# Shaping a minibinder for a Bdellovibrionota chemotaxis protein

Our target is a methyl-accepting chemotaxis protein from Bdellovibrionota, possibly just one domain of it. The site spans a helical stretch and neighbouring loops, with a mix of charged, polar and nonpolar side chains.

Target sequence: MGMDKSILIVVSMFALSAQAEEACTKEQAKAAVEKVCKEIETKGDGALEMIQAYRFCGSNYVWVQDSEVSMVIHPIKPKLNKTSLKENKDENGKALFVEFDKTAKASKDGGWVDYVWPKPGAEKATDKISFVKKCGGAKNWIAGSGVWK

We start from this 94-residue minibinder: QQRQQLRQQLRQQGFDDLEDLLSYYEYLQMIIQRRRNARNAANNNNQQQQQAAAEEEEIEQALQQQLQMAKQMLQQLVAEDDDEEAESVRRRLQ

A model of the two together, with the target as the first chain:
Amino acid sequence: MGMDKSILIVVSMFALSAQAEEACTKEQAKAAVEKVCKEIETKGDGALEMIQAYRFCGSNYVWVQDSEVSMVIHPIKPKLNKTSLKENKDENGKALFVEFDKTAKASKDGGWVDYVWPKPGAEKATDKISFVKKCGGAKNWIAGSGVWK
Amino acid sequence: QQRQQLRQQLRQQGFDDLEDLLSYYEYLQMIIQRRRNARNAANNNNQQQQQAAAEEEEIEQALQQQLQMAKQMLQQLVAEDDDEEAESVRRRLQ
Repeated sequence: MGMDKSILIVVSMFALSAQAEEACTKEQAKAAVEKVCKEIETKGDGALEMIQAYRFCGSNYVWVQDSEVSMVIHPIKPKLNKTSLKENKDENGKALFVEFDKTAKASKDGGWVDYVWPKPGAEKATDKISFVKKCGGAKNWIAGSGVWK
Repeated sequence: QQRQQLRQQLRQQGFDDLEDLLSYYEYLQMIIQRRRNARNAANNNNQQQQQAAAEEEEIEQALQQQLQMAKQMLQQLVAEDDDEEAESVRRRLQ
């Protein structure tokens, strides 16, 4: 009986996160990446606290990887920080972080990448599209964020 | 059986296991502590500093909310368990 109440509380947190994701647009994700890039340009390493804290559309976040395809900061999975992402693949076998690197380097204005990823709270990966951009400044960091289609 | 159901919910929230969520919690603690140390070194309080302080407070509130959500989830996941993993989590939450 008490276990049911504990399970219900966890489900409630879970449901709140999912509601916010459905409202987000590609334009909002791109704007979020641009905001993070401005912070990185200005503060370098000093931007990391803002990046960890920053959410938009409820639970959406911005990740940052370096020019060597290693994670700089992932706001949800900090165990990825400082690790190589070259061998990470989505459920369809796409080397998504390598594609983020290539797309961000191909145009100074950034670009979009399609892949599959689970929504917060979802078990199955579904179609996601993310904007990725090489930020200005000395760090050569690449910021990315997206929306589920 | 309860633990398996909660671990399934843990994975649905983006964490592979209890250690993953605990690492997330400890990472947030580290960031919050580093911000406290830097604030202790801060020096003045002019109007531009007050606007910067408001932005810093917004970041602080968000980090504290993330920390509290992670702590609550960890506490629920180990609340009725007596095994070595559960005791280790409880110690690290103190």

Every structure here is computed, and every change in binding is a prediction rather than a measurement. Each variant is compared with the incumbent, the best design so far. Swaps are always in the binder, and target residues are identified as such.

## 1. Leu63Thr

We begin in helix 3 with Leu63Thr, which is predicted to weaken binding greatly. The leucine rests against target Gln52 and Ala53; with threonine, no reliable complex emerges. A shorter, more polar side chain probably cannot cover that patch. We keep leucine.

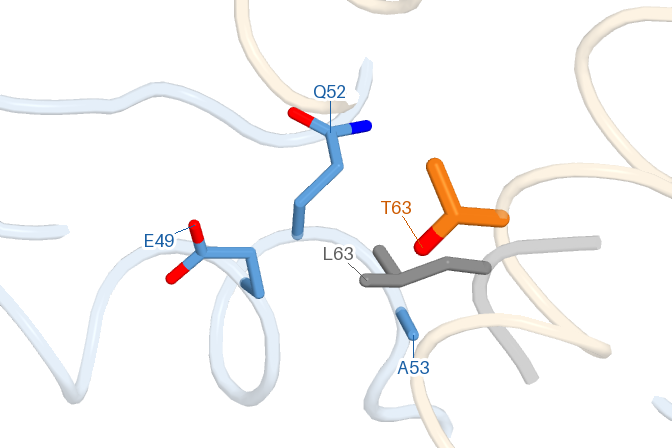
Leu63Thr beside target Glu49, Gln52 and Ala53, with the old side chain gray, the new one orange and target residues blue. Throughout, dashed lines are the polar contacts of just the one model drawn; the description keeps to bonds found in a majority of the models.

## 2. Asp16Glu

Asp16Glu, in the loop after helix 1, is predicted to be harmless. Aspartate forms salt bridges with target Lys77 and Lys79, while glutamate only grazes Lys77, so those pairings seem dispensable. With nothing gained, the incumbent stays.

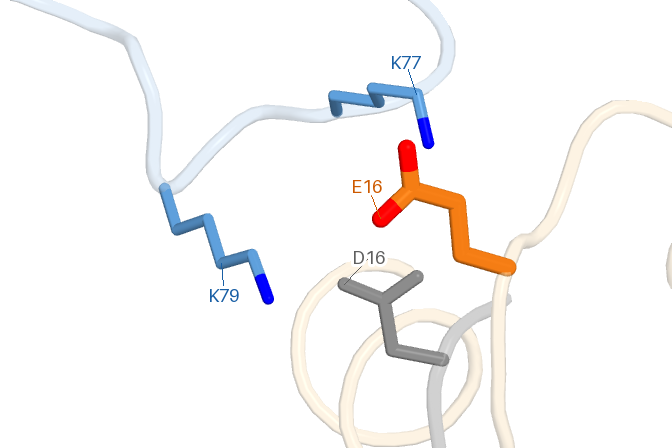
Asp16Glu with target Lys77 and Lys79.

## 3. Gln5Ser and Glu80Asp

Gln5Ser in helix 1 and Glu80Asp in a loop together leave predicted binding about the same. Neither position touches the target consistently, before or after. The binder does shift, losing Gly14's backbone hydrogen bond to target Lys77 and Ile31's contact with target Gln52, apparently at little cost. Neither swap is kept.

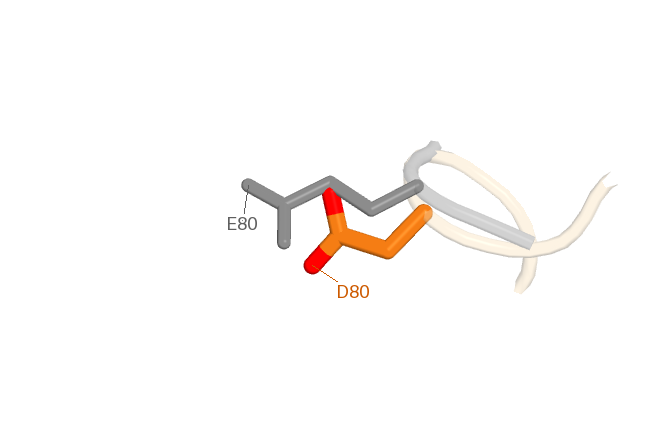
Glu80Asp, with the old binder laid onto the new pose and no target residue near enough to draw.

## 4. Tyr27Val

In helix 2, Tyr27Val is predicted to be harmless. Tyrosine lies against target Gln52 and Pro78 and hydrogen-bonds to target Asn81; valine retains only Pro78. The binder moves, giving up some contacts elsewhere but gaining a backbone hydrogen bond from Arg11 to target Gly121, which may compensate. Tyrosine stays.

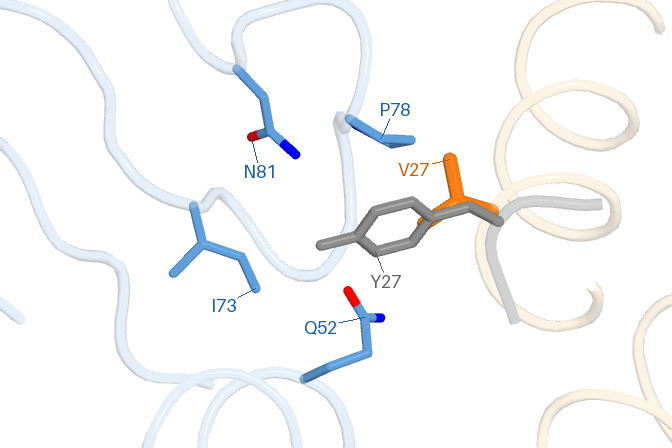
Tyr27Val among target Gln52, Ile73, Pro78 and Asn81.

## 5. Gln2Trp and Ile59Lys

With Gln2Trp and Ile59Lys, the variant is predicted to bind far more weakly. Gln2 has no lasting target contact, whereas Ile59, in helix 3, leans on target Met50. The variant has no dependable placement. Putting a charge at a greasy contact is the likelier cause, though the swaps are not separated, and we drop both.

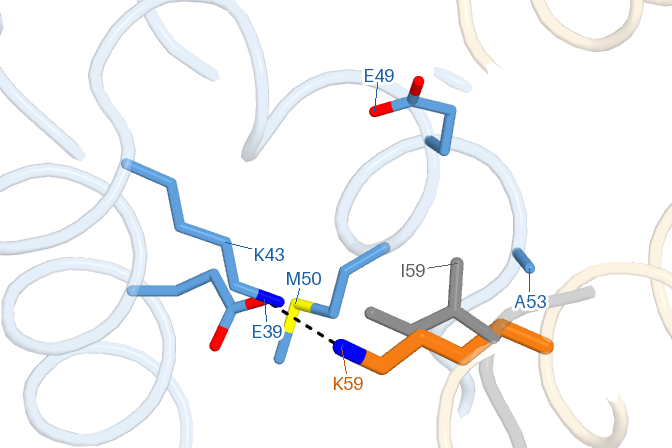
Ile59Lys near target Lys43, Glu49, Met50 and Ala53.

## 6. Asp16Trp

Asp16Trp makes essentially no difference to predicted binding. The salt bridges to target Lys77 and Lys79 give way to a glancing touch on Lys77. As the binder shifts, Ser23 meets target Lys79 and Ala62 leaves target Ala53. Position 16 appears to tolerate even a bulky, uncharged residue, but the incumbent stands.

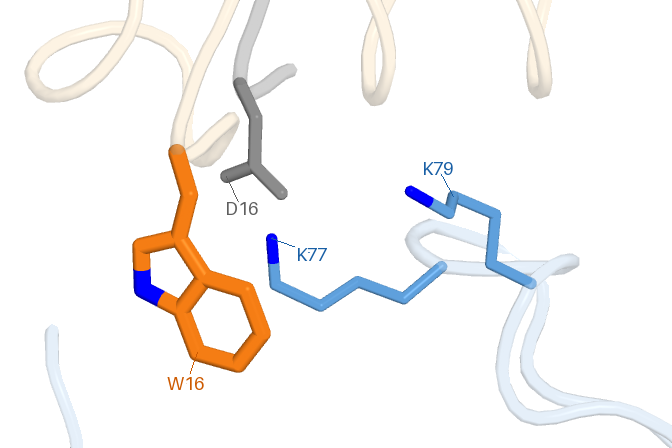
Asp16Trp with target Lys77 and Lys79.

## 7. Tyr24Thr and Gln66Glu

Pairing Tyr24Thr with Gln66Glu is predicted to be very harmful. Tyr24, in helix 2, covers target Ile76 and Pro78. Gln66, in helix 3, hydrogen-bonds to target Gln52 and to the backbone at Gln52 and Ala53. Threonine lacks the ring's reach, and glutamate lacks the amide's hydrogen-bond donor. Either could explain why no convincing complex forms, and both are discarded.

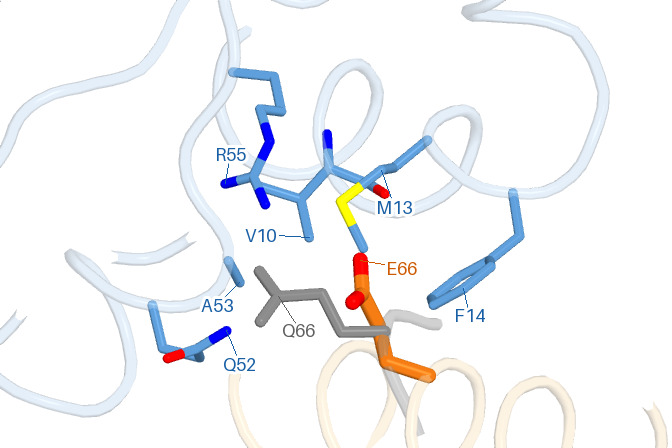
Gln66Glu near target Phe14, Gln52, Ala53 and Arg55.

## 8. Gln66Ile

Gln66Ile on its own is predicted to weaken binding sharply, and the binder's position becomes uncertain. Isoleucine's side chain cannot replace glutamine's hydrogen bonds to target Gln52 and Ala53. That suggests the backbone here needs a polar partner. We reject the swap.

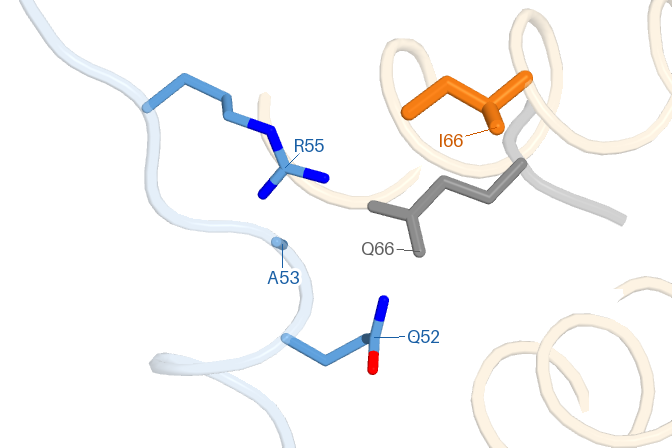
Gln66Ile beside target Gln52, Ala53 and Arg55.

## 9. Leu28Lys and Ile31Ala

Next come Leu28Lys and Ile31Ala in helix 2, together predicted to be very harmful. Both original residues press against target Gln52, and Ile31 also reaches target Glu49. The variant finds no trustworthy fit. Added charge, lost bulk or both may spoil the packing, so the incumbent remains.

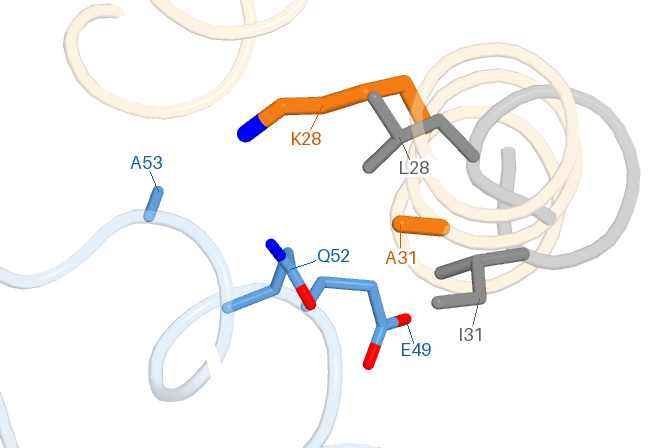
Leu28Lys and Ile31Ala with target Glu49, Gln52 and Ala53.

## 10. Gln9Trp and Leu63Trp

The variant carrying Gln9Trp and Leu63Trp is predicted to bind much more weakly. Originally, Gln9 in helix 1 meets target Val10, and Leu63 meets target Gln52 and Ala53; now no binding arrangement is clear. Tryptophan may be too large at 63, just as threonine may be too small, but the swap at 9 could also be responsible. Neither carries forward.

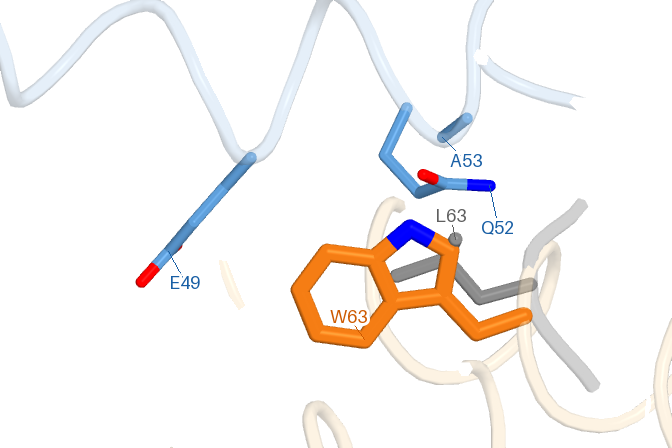
Leu63Trp beside target Glu49, Gln52 and Ala53.

## 11. Tyr24Glu and Tyr27Met

Tyr24Glu with Tyr27Met is predicted to weaken binding severely. Both rings that flank target Pro78 are gone, and no credible complex remains. Since position 27 tolerates valine, suspicion falls on the charge placed near target Ile76 and Pro78, though methionine is untested alone. We keep both tyrosines.

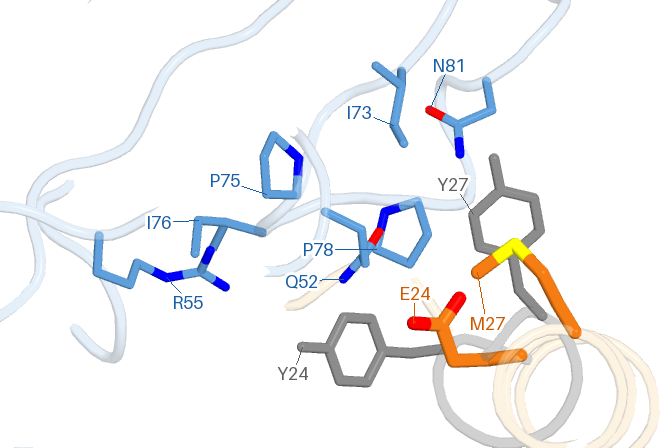
Tyr24Glu and Tyr27Met among target Gln52, Ile76, Pro78 and Asn81.

## 12. Asp20Ser and Tyr24Asp

Asp20Ser and Tyr24Asp, both in helix 2, are jointly predicted to be very harmful. Serine cannot make Asp20's salt bridges with target Lys77 and Lys79, and aspartate is a poor cover for target Ile76 and Pro78. The binder has no reliable seat, and we drop the pair. Every variant lacking Tyr24 fares badly, but each carries a second swap.

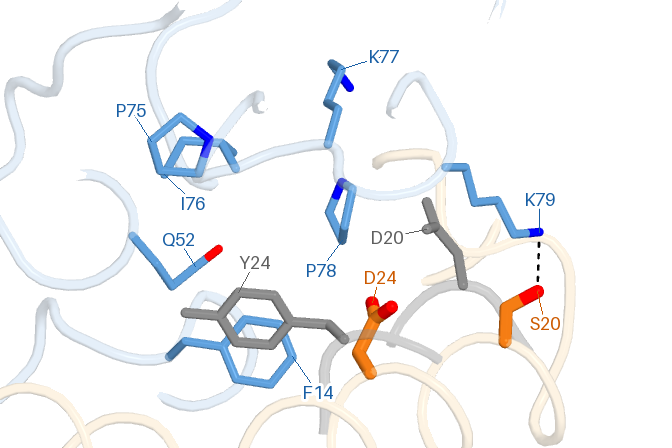
Asp20Ser and Tyr24Asp near target Ile76, Lys77, Pro78 and Lys79.

## 13. Phe15Gly and Leu28Phe

Combining Phe15Gly with Leu28Phe is predicted to weaken binding greatly. Phe15, in the loop, only brushes target Ile76 and Lys77, while Leu28 sits against target Gln52. The variant cannot be placed with confidence. Glycine might loosen the loop, or phenylalanine might crowd the interface; we cannot tell which, and keep neither.

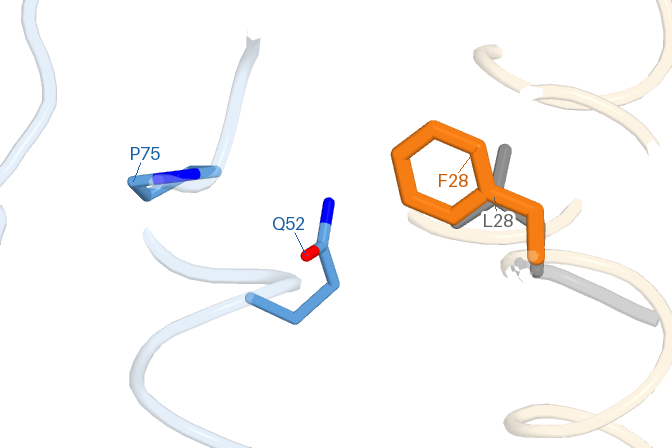
Leu28Phe with target Gln52 and Pro75, the variant laid onto the earlier design's pose.

## 14. Gln66His

Gln66His is predicted to strengthen binding. Histidine gives up glutamine's hydrogen bonds to target Gln52, but preserves the bond to the target's Ala53 backbone and lays its ring against Ala53 and Arg55. Tyr24 also gains a hydrogen bond to target Arg55, while Asp16 loses target Lys79 and Ala62 loses target Ala53.

Why might this work where isoleucine does not? Histidine plausibly adds packing while still satisfying the backbone. This variant becomes the incumbent.

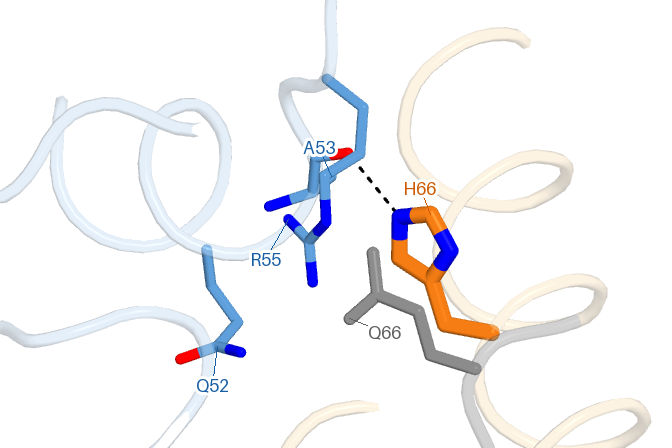
Gln66His beside target Gln52, Ala53 and Arg55.

## 15. Leu63Thr

With His66 in place, Leu63Thr is again predicted to be very harmful. Without leucine against target Gln52 and Ala53, no dependable complex forms. The nearby histidine apparently cannot make up for it, so Leu63 stays.

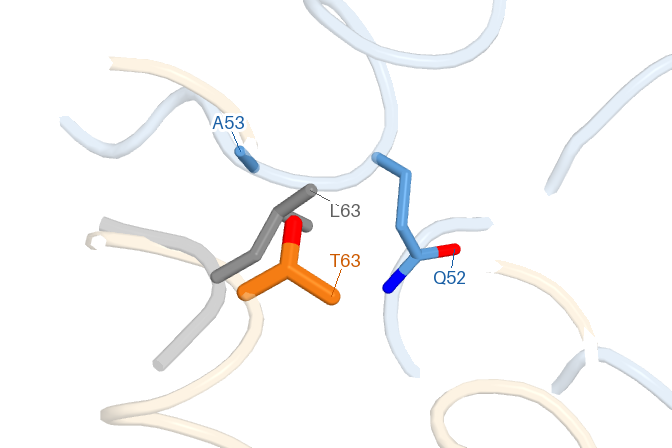
Leu63Thr with target Gln52 and Ala53.

## 16. Asp16Gly and His66Gln

Asp16Gly plus His66Gln is predicted to bind far more weakly than the incumbent. Glycine loses the salt bridge to target Lys77. Glutamine hydrogen-bonds to the target backbone at Gln52 and Ala53, but lacks the ring's packing. Undoing the histidine gain probably explains part of the drop. Because position 16 accepts glutamate and tryptophan, any cost from glycine may reflect loop flexibility more than lost charge. The incumbent holds.

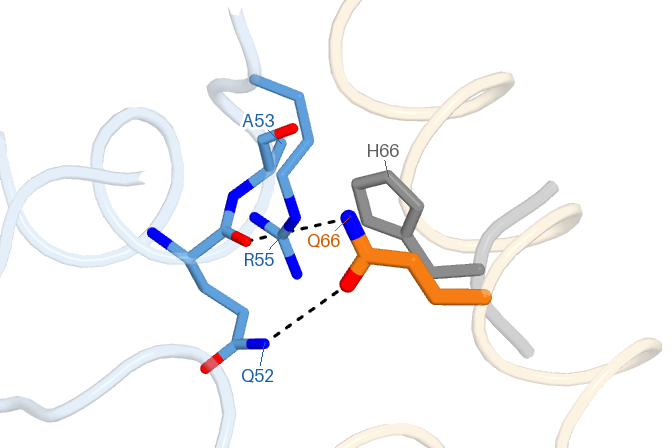
His66Gln beside target Gln52, Ala53 and Arg55.

## 17. Phe15Gln and Ala38Arg

Together, Phe15Gln and Ala38Arg are predicted to be helpful. In the incumbent, Phe15 rests on target Ile76; glutamine instead hydrogen-bonds to that residue's backbone. Ala38, in helix 2, has no consistent contact, but the longer, positive arginine reaches target Glu49 to form a salt bridge. Either interaction could account for the gain, and both swaps are kept.

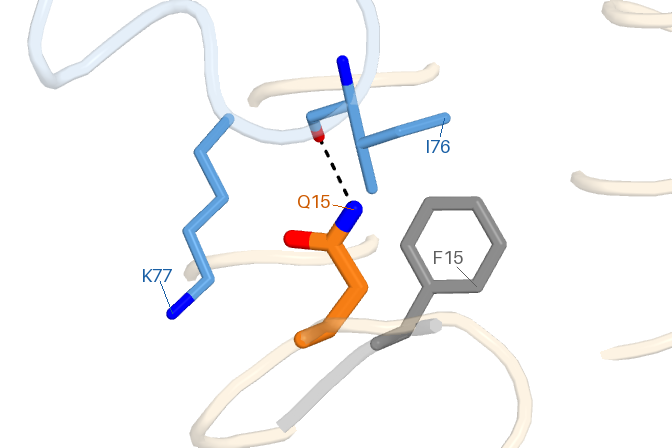
Phe15Gln with target Ile76 and Lys77.

## The resulting design

The best design carries Phe15Gln, Ala38Arg and Gln66His. It is predicted to bind far more tightly than the start, with a confidently modelled interface.

Final sequence: QQRQQLRQQLRQQGQDDLEDLLSYYEYLQMIIQRRRNRRNAANNNNQQQQQAAAEEEEIEQALQQHLQMAKQMLQQLVAEDDDEEAESVRRRLQ

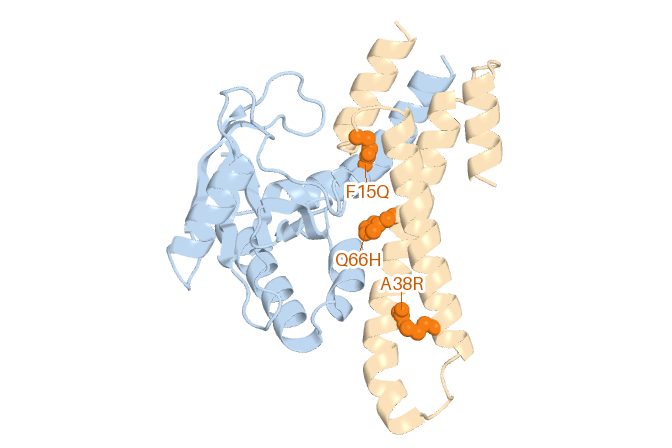
The final complex, with the target pale blue, the binder pale orange and side chains that differ from the start as orange spheres.

## What this target wants

The predictions favor nonpolar packing around target Glu49, Met50, Gln52 and Ala53. Leu63 has the clearest support, while the case for Leu28, Ile31 and Ile59 rests on paired swaps. At binder position 66, they favor histidine, which offers both a hydrogen bond to the target backbone and a ring to pack.

Over target Ile76 and Pro78, they point to keeping Tyr24, whereas positions 16 and 27 are more forgiving. Around this core, the favored design sets Arg35 and Arg38 against target Glu49, Asp20 against target Lys79, and Gln15 against the target's Ile76 backbone. The benefits of Gln15 and Arg38 are seen only together.

The predictions argue against threonine at 63 and isoleucine at 66. More tentatively, they warn against charges at 24, 28 or 59, large aromatics at 28 or 63, alanine at 31, and glycine at loop positions 15 and 16.